Nanobody designs against a bacterial restriction endonuclease

The target is a bacterial restriction endonuclease, or possibly one domain of it: MKNYVEKTIIGKVNEMLSRKKKQKFVWNDSIYEDLKIYLSIDERGQLGEEIIYDICKDISGLNIEYDSSVTDNEKGYDIIINNKKVEVKTATITSGSGMFQHEHLEAQRDYDYILFLDIAPNEVFLTLTKKQDVMWRRKKGDPANKTAIHRRPNGDYKCDFTIKHIKNNGIPKFRNFKTSQIKIKQDIINIIKHIL

The starting nanobody, numbered sequentially like the target, is: DVQLVESGGGVVQPGGSLRLSCVASGYTSSLFATGWYRQAPGKEREKVAHIFLRRITFYADSAKGRFTISRDESKNTVYLQMNSLRPEDTAAYYCRAGFLGTFRAYWGQGTLVTVSS

The predicted pose of the binder on its target:
């Protein structure tokens, strides 16, 4: 009889703790939360470009060119790294599904590489792929575990993948890629060095 | 160890100005984001202004047009210039900062701003 009340209280506490464990990707107290609250989608994209530039500008032997004052989309890329044209895509993780959603990819724009900066509340990931390695469509001989990115009615593309895909080194949207969780500056250098 | 130290608070009359400073130390990676927050007695802490990296800024409606956030990269310092101060700006002001690749925001201890005639 006495132990019933204690079991009930312990059960209620465990139930509350289990509910908190089921909440995925909680943003409060993360400095990255401010990206979601205060910046528009366009401003988050610009921030992603500036993050890459700010870190790369001080890397010895790396040639980098960036002009954030240019708003003209006719140049077709965001940044030049080692004389290669790079498109930068930035996303924040969805709260429930663990998805990074990247919109407005254009197959016909003049770039050589795409660099994905993907932000979760306590984790940041950087993924590099060549434009030619993006699954714009399936081709004969492609492995069964690769899937085409989504072509929108307006002719641009949406390239979505999960944090699980990144962590398992198995992003189905790219034939070849390099990805890493970013904890220190060297992690960025290790990815960027593949821009040849 | 990361430390944030605020300074520049004080007592001013309505319409006056103050400049708050937040000095960051004890880190090895790039400063990613710095924000100013404030909390009046009996109220919840509210966001005032943020700067991401060098120049991407945000202002709460209550601060827009009167406050300016800026960064001195050479000193690892972020400033909040507060002009045209009002009695409702009276609060403890806190610096909050994070570095690229960390999962935590760090807080300073705060600096008190009092606007009264």
């Amino acid at each position: 009889m006495k132990n019933y009340v204690e079991k009930t209280i312990i059960g209620k506490v465990n139930e509350m703790l289990s509910r908190k464990k089921k909440q995925k990707f909680v943003w409060n107290d993360s400095i990255y939360e401010d990206l979601k609250i205060y910046l528009s989608i366009d401003e988050r994209g610009q921030l992603g470009e500036e993050i890459i530039y700010d870190i790369c500008k001080d890397i010895s032997g790396l040639n980098i060119e960036y002009d954030s004052s240019v708003t003209d989309n006719e140049k077709g890329y965001d940044i030049i790294i080692n004389n290669k044209k790079v498109e930068v895509k930035t996303a924040t993780i969805t709260s429930g599904s663990g998805m990074f959603q990247h919109e407005h990819l254009e197959a016909q724009r003049d770039y050589d590489y795409i660099l994905f900066l993907d932000i979760a509340p306590n984790e940041v990931f950087l993924t590099l792929t060549k434009k030619q390695d993006v699954m714009w469509r399936r081709k004969k001989g492609d492995p069964a575990n690769k899937t085409a990115i989504h072509r929108r009615p307006n002719g641009d593309y949406k390239c979505d993948f999960t944090i699980k895909h990144i962590k398992n080194n198995g992003i189905p949207k790219f034939r070849n890629f390099k990805t890493s969780q970013i904890k220190i500056k060297q992690d960025i250098i290790n990815i960027i060095k593949h821009i040849l | 160890d990361v430390q944030l130290v605020e300074s520049g608070g004080g007592v001013v009359q309505p319409g006056g100005s103050l400049r708050l400073s937040c000095v960051a130390s004890g880190y090895t990676s790039s400063l990613f984001a710095t924000g100013w927050y404030r909390q009046a007695p009996g109220k919840e802490r509210e966001k005032v202004a943020h700067i991401f990296l060098r120049r991407i800024t945000f202002y709460a409606d209550s601060a827009k047009g009167r406050f300016t956030i800026s960064r001195d990269e050479s000193k690892n310092t972020v400033y909040l210039q507060m002009n045209s101060l009002r009695p409702e700006d009276t609060a403890a002001y806190y610096c909050r900062a994070g570095f690229l690749g960390t999962f935590r925001a760090y807080w300073g201890q705060g600096t008190l701003v009092t606007v009264s005639s």

All structures and binding outcomes here are predicted by computation, and none is measured.

The first mutant combines F32W in CDR1 with R96A in CDR3. F32 packs against target Y32, L47 and I51, while R96 forms a salt bridge with target D34, hydrogen-bonds to the target's S30 backbone and touches its I31. Relative to the starting design, the pair is predicted to bind worse. No reliable pose emerges. Tryptophan may be too bulky for this hydrophobic patch, but the two swaps cannot be judged separately.

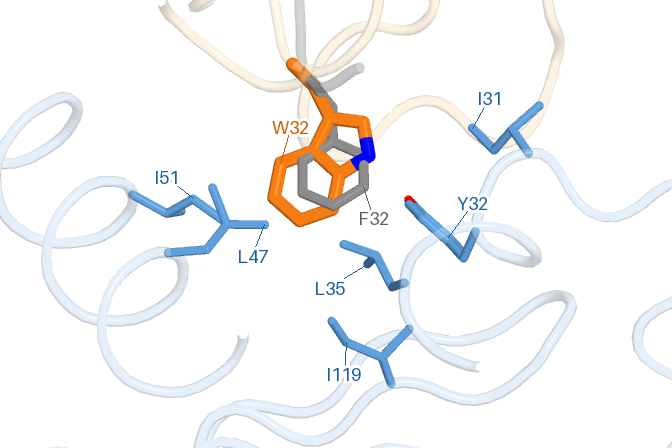
F32W is shown with target I31, Y32, L35, L47, I51 and I119, with the old side chain gray, the new one orange and target residues blue. The close-ups each come from a single predicted structure, whose polar contacts are dashed; the text counts only contacts that most of the models share.

Next, R96Y alone replaces the arginine that reaches target S30, I31 and D34. For this swap, predicted binding is steady, and the starting design remains the current lead. Y96 finds no lasting contact, while binder K47 gains a salt bridge with target E33. The R96 salt bridge appears dispensable, perhaps because neighboring residues compensate.

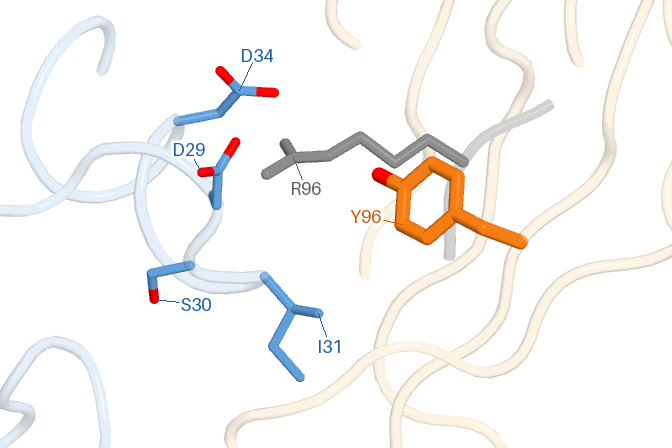
R96Y is shown with target D29, S30, I31 and D34.

F99Y and A105L both alter CDR3, where F99 has no stable contact and A105 rests against target I31. Given these swaps, modelled binding drops. The complex cannot be placed with confidence. Leucine could crowd target I31, though the tyrosine may equally be responsible.

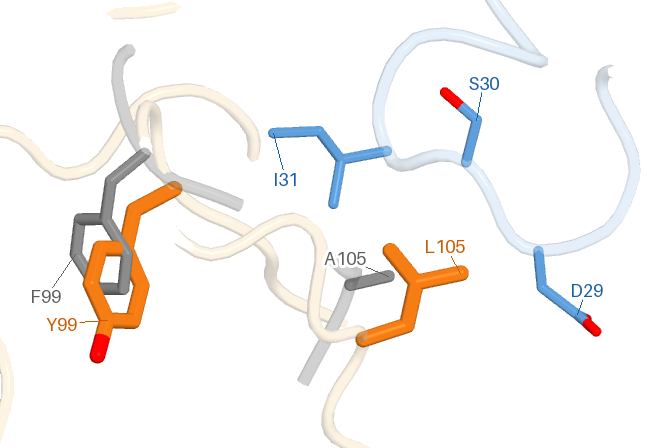
A105L and F99Y are shown with target D29, S30 and I31.

F58V in CDR2 and F103Q in CDR3 remove aromatic rings that lie against target Y38 and N122, respectively. They are expected to leave the binder holding the target about as tightly, and are not kept. V58 still reaches target Y38, and Q103 only grazes target N122. Neither ring seems essential.

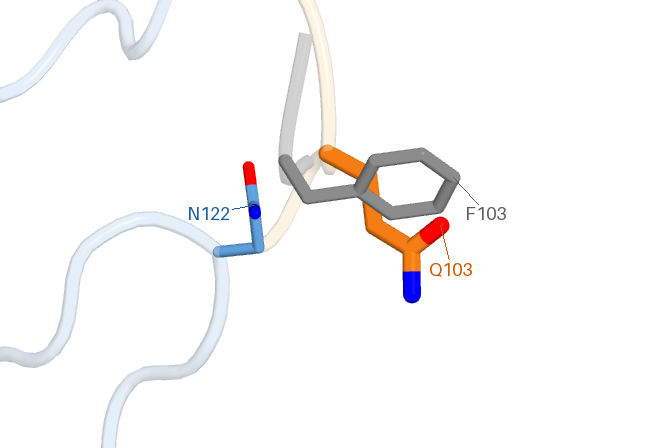
F103Q is shown with target N122.

G101Y adds a side chain to CDR3 where glycine only brushes target Y32 and K183. When it is introduced into the current lead, predicted binding is essentially unchanged, so glycine stays. Y101 packs against target K185 and I188, but binder Y37 loses its hydrogen bond to target D34. The gain and loss may cancel.

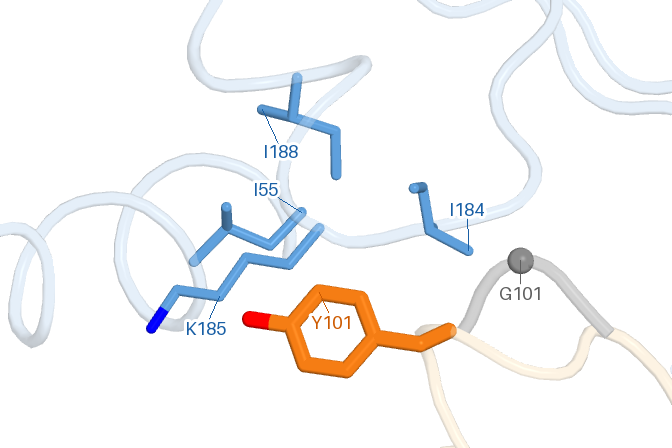
G101Y is shown with target I55, I184, K185 and I188, with the old binder laid onto the new pose.

L100R replaces a CDR3 leucine that packs against target I55. Relative to the current lead, it is predicted to bind far worse. There is no dependable pose to inspect, but the likely cause is the cost of burying a charge against a hydrophobic surface.

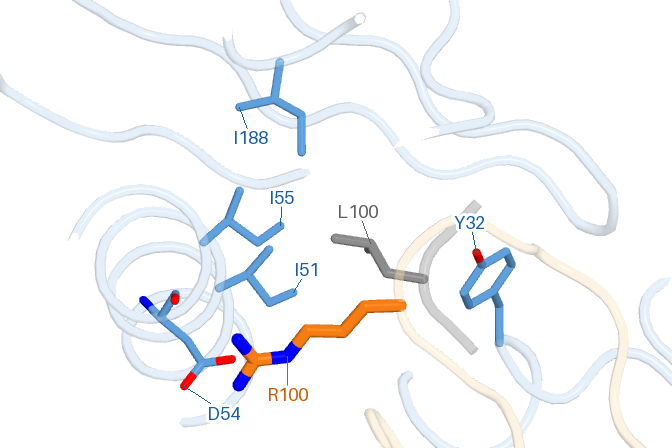
L100R is shown with target Y32, I51, D54, I55 and I188, with the mutant laid onto the earlier design's pose.

A33Q lengthens a CDR1 residue that touches target I31. For this swap, computed binding is higher, and the mutant becomes the current lead. Q33 hydrogen-bonds to the backbone of target I31 and to target D34, against which it also packs. Binder Y37 and H50 give up their bonds to that aspartate, while F103 gains a backbone hydrogen bond with target I31. Glutamine probably suits the spot because its amide can serve both a backbone group and a carboxylate.

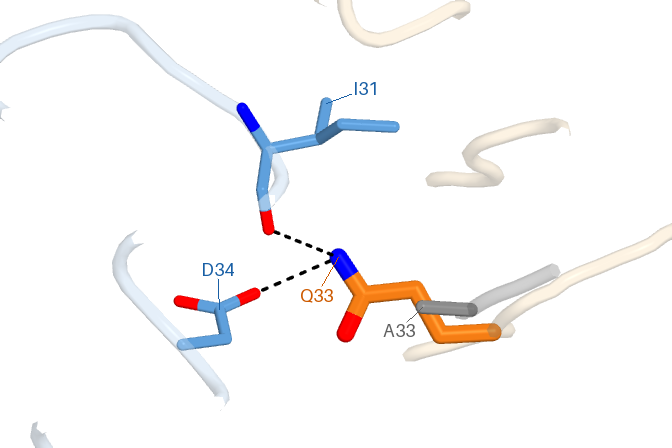
A33Q is shown with target I31 and D34.

F58V returns, now with L100I. In the current lead, F58 lies against target Y38, and L100 against target V124 and I182. With this pair, predicted binding rises, and both swaps are carried forward. V58 keeps its contact, and I100 packs against target Y32 and V124, although binder K47 loses its salt bridge with target D34. The branched isoleucine may fit this nonpolar surface better, but neither swap is tested alone.

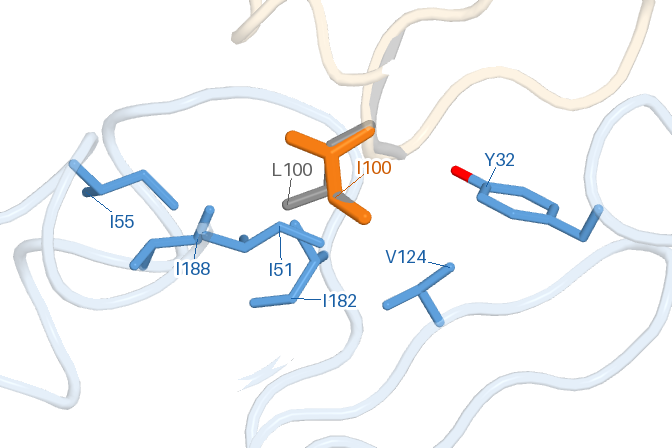
L100I is shown with target Y32, I51, I55, V124, I182 and I188.

The next mutant pairs L53G with F103Q. In CDR2, L53 packs against target L47, E50, I51 and D54. F103 now touches target Y32, N122 and E123, besides making its backbone bond to target I31. The swaps are expected to leave the binder holding the target more tightly, and both join the current lead. G53 has only glancing contacts, while Q103 packs against target N122 and hydrogen-bonds to its backbone. Binder R54 gains packing and a backbone hydrogen bond with target E50, and binder T28 reaches target I184. Removing the leucine may let CDR2 settle closer, though the credit belongs to the pair.

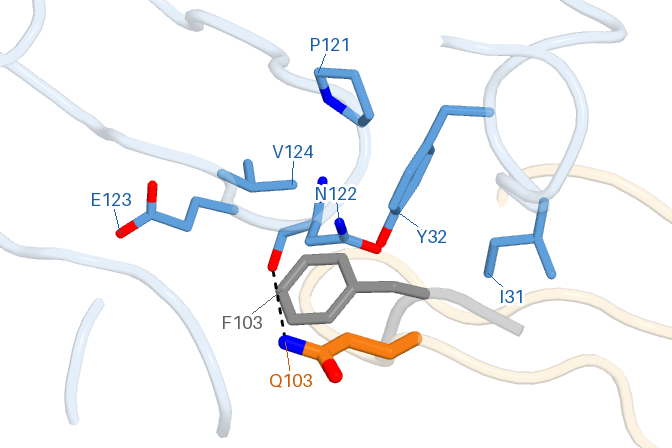
F103Q is shown with target I31, Y32, P121, N122, E123 and V124.

T57Y enlarges a CDR2 residue that just skims target K2. When it is introduced, modelled binding is essentially unchanged, and the swap is dropped. The tyrosine makes no persistent contact, which probably explains its indifference. Elsewhere, binder T28 leaves target I184 and K185, while binder S29 gains a hydrogen bond to target D58.

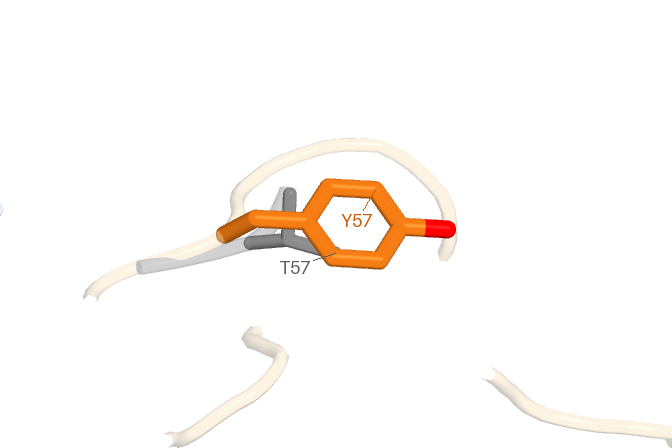
T57Y is shown with no target residue close enough to be drawn.

Q103M and A105I make CDR3 more hydrophobic, replacing the glutamine bonded to the target's N122 backbone and an alanine now only lightly touching target I31. Relative to the current lead, the pair is predicted to bind worse. M103 packs against target Y32 and N122, and I105 against target I31, but the glutamine's hydrogen bond disappears and binder F32 loses target I51. The added packing apparently fails to repay those losses.

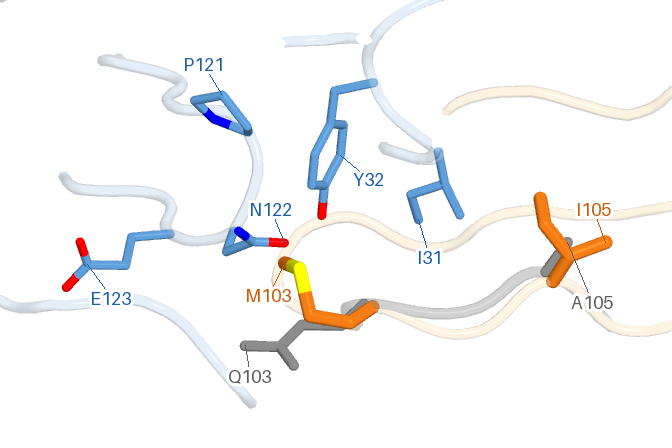
Q103M and A105I are shown with target I31, Y32, P121, N122 and E123.

I56V shortens a CDR2 side chain resting on target L39 and E43, and comes with T57Y, at the position near target K2. For this pair, predicted binding is steady, and the current lead stands. V56 retains both contacts and Y57 again finds no partner, so the extra carbon of isoleucine seems to matter little.

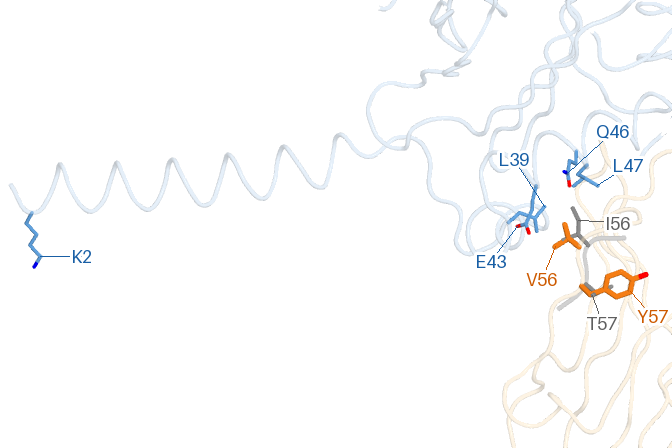
I56V and T57Y are shown with target K2, L39, E43, Q46 and L47.

F32L alone replaces the ring now seated among target I31, Y32, L35 and I51. Given this swap, computed binding drops. Leucine keeps target Y32 and L35 and picks up L47, but no longer reaches the target's I31 or I51. Hydrophobicity alone seems insufficient here, and phenylalanine probably fills the space better.

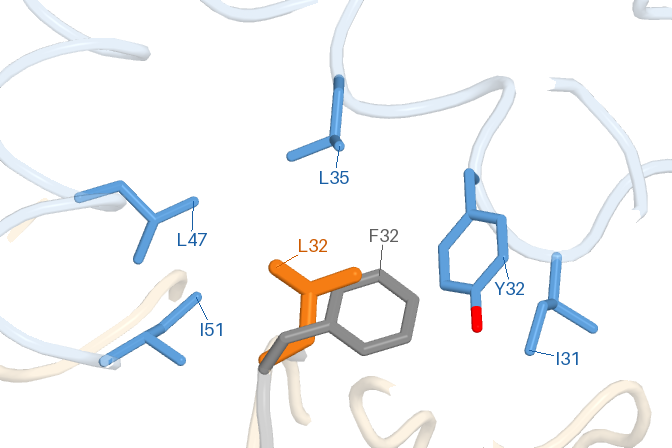
F32L is shown with target I31, Y32, L35, L47 and I51.

I56D and T57F revisit the isoleucine on target L39 and E43 and the threonine near target K2. They are expected to leave the binder holding the target about as tightly, and are not adopted. The pose shifts, D56 keeps both contacts despite facing the like charge of target E43, and F57 makes no stable contact. New bonds from binder S29 to target D58 and binder K47 to target D34 may offset the repulsion.

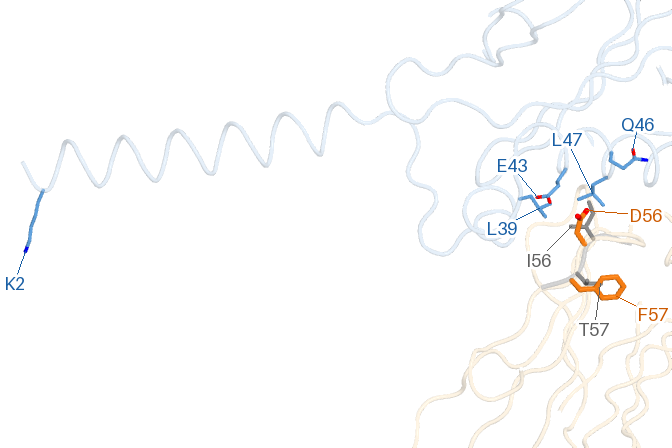
I56D and T57F are shown with target K2, L39, E43, Q46 and L47.

R54A and R55I remove two CDR2 charges. R54 packs against target E50 and bonds to it through the backbone, while R55 hydrogen-bonds to target S68. When both swaps are introduced, predicted binding is essentially unchanged, so the arginines stay. A54 preserves the backbone bond, and I55 only grazes target Q46, E50 and S68. The main chain may matter more here than either side chain.

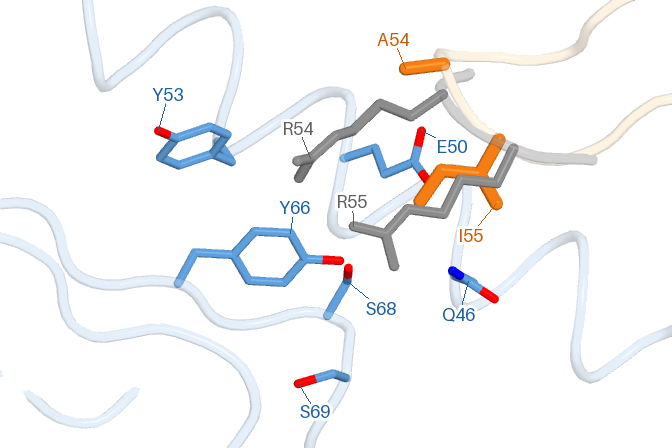
R54A and R55I are shown with target Q46, E50, Y53, Y66, S68 and S69.

G101I replaces a glycine whose backbone now hydrogen-bonds to target Y32. Relative to the current lead, it is predicted to bind better and is kept. I101 packs against target I184, K185 and I188, while binder T28 withdraws from that area. Binder K47 and H50 regain their bonds to target D34, and binder R54 forms a salt bridge with target E50. A compact, branched side chain plausibly suits this patch. Tyrosine reached it without benefit, though in an earlier design, so the comparison is imperfect.

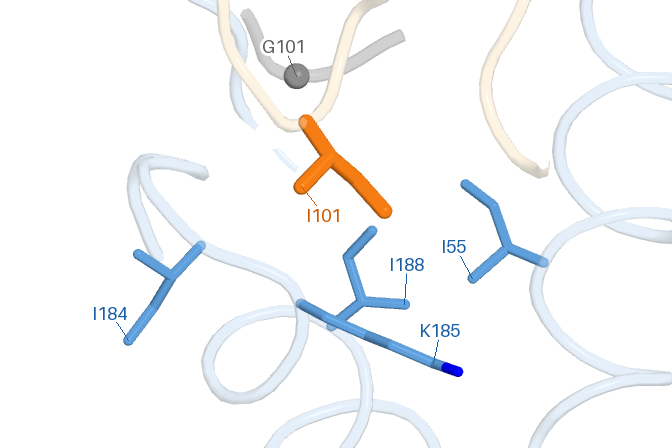
G101I is shown with target I55, I184, K185 and I188, with the old binder laid onto the new pose.

The best design carries A33Q, L53G, F58V, L100I, G101I and F103Q, has a confidently modelled interface, and is predicted to bind far better than the start: DVQLVESGGGVVQPGGSLRLSCVASGYTSSLFQTGWYRQAPGKEREKVAHIFGRRITVYADSAKGRFTISRDESKNTVYLQMNSLRPEDTAAYYCRAGFIITQRAYWGQGTLVTVSS

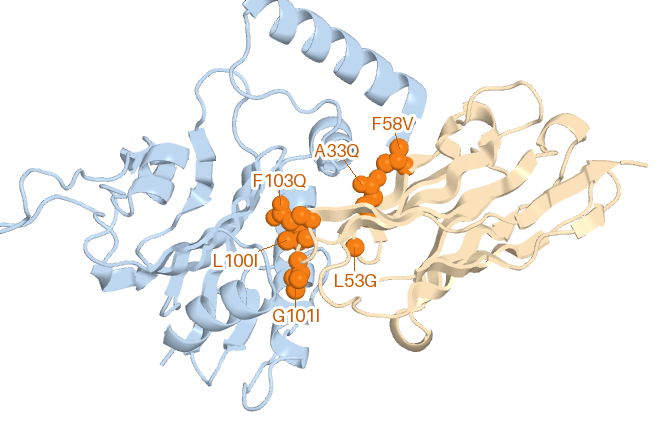
The whole final complex is shown with the target pale blue, the binder pale orange and the side chains that differ from the start as orange spheres.

The predictions favor well-fitted hydrophobic side chains around a polar anchor. Binder position 32 prefers phenylalanine against target I31, Y32, L35 and I51, and the untested F52 covers target L35, L39 and L47 nearby. Isoleucine suits position 100, against target Y32, I51 and V124, and position 101, against target I184, K185 and I188. The anchor is target D34, held by a glutamine at binder position 33 together with K47 and H50. Binder residues 58 to 61 also lie along the target's N-terminal residues, partly through backbone bonds.

Glycine at 53, valine at 58 and glutamine at 103 are favored only as members of pairs, and Q103 shows no steady contact in the final model. Binder positions 54 to 57 and 96 tolerate the swaps tried without gaining from them. The predictions argue most strongly against arginine at 100, and also against leucine at 32. Tryptophan at 32 and larger side chains at 105 deserve caution, although each appears only alongside another swap.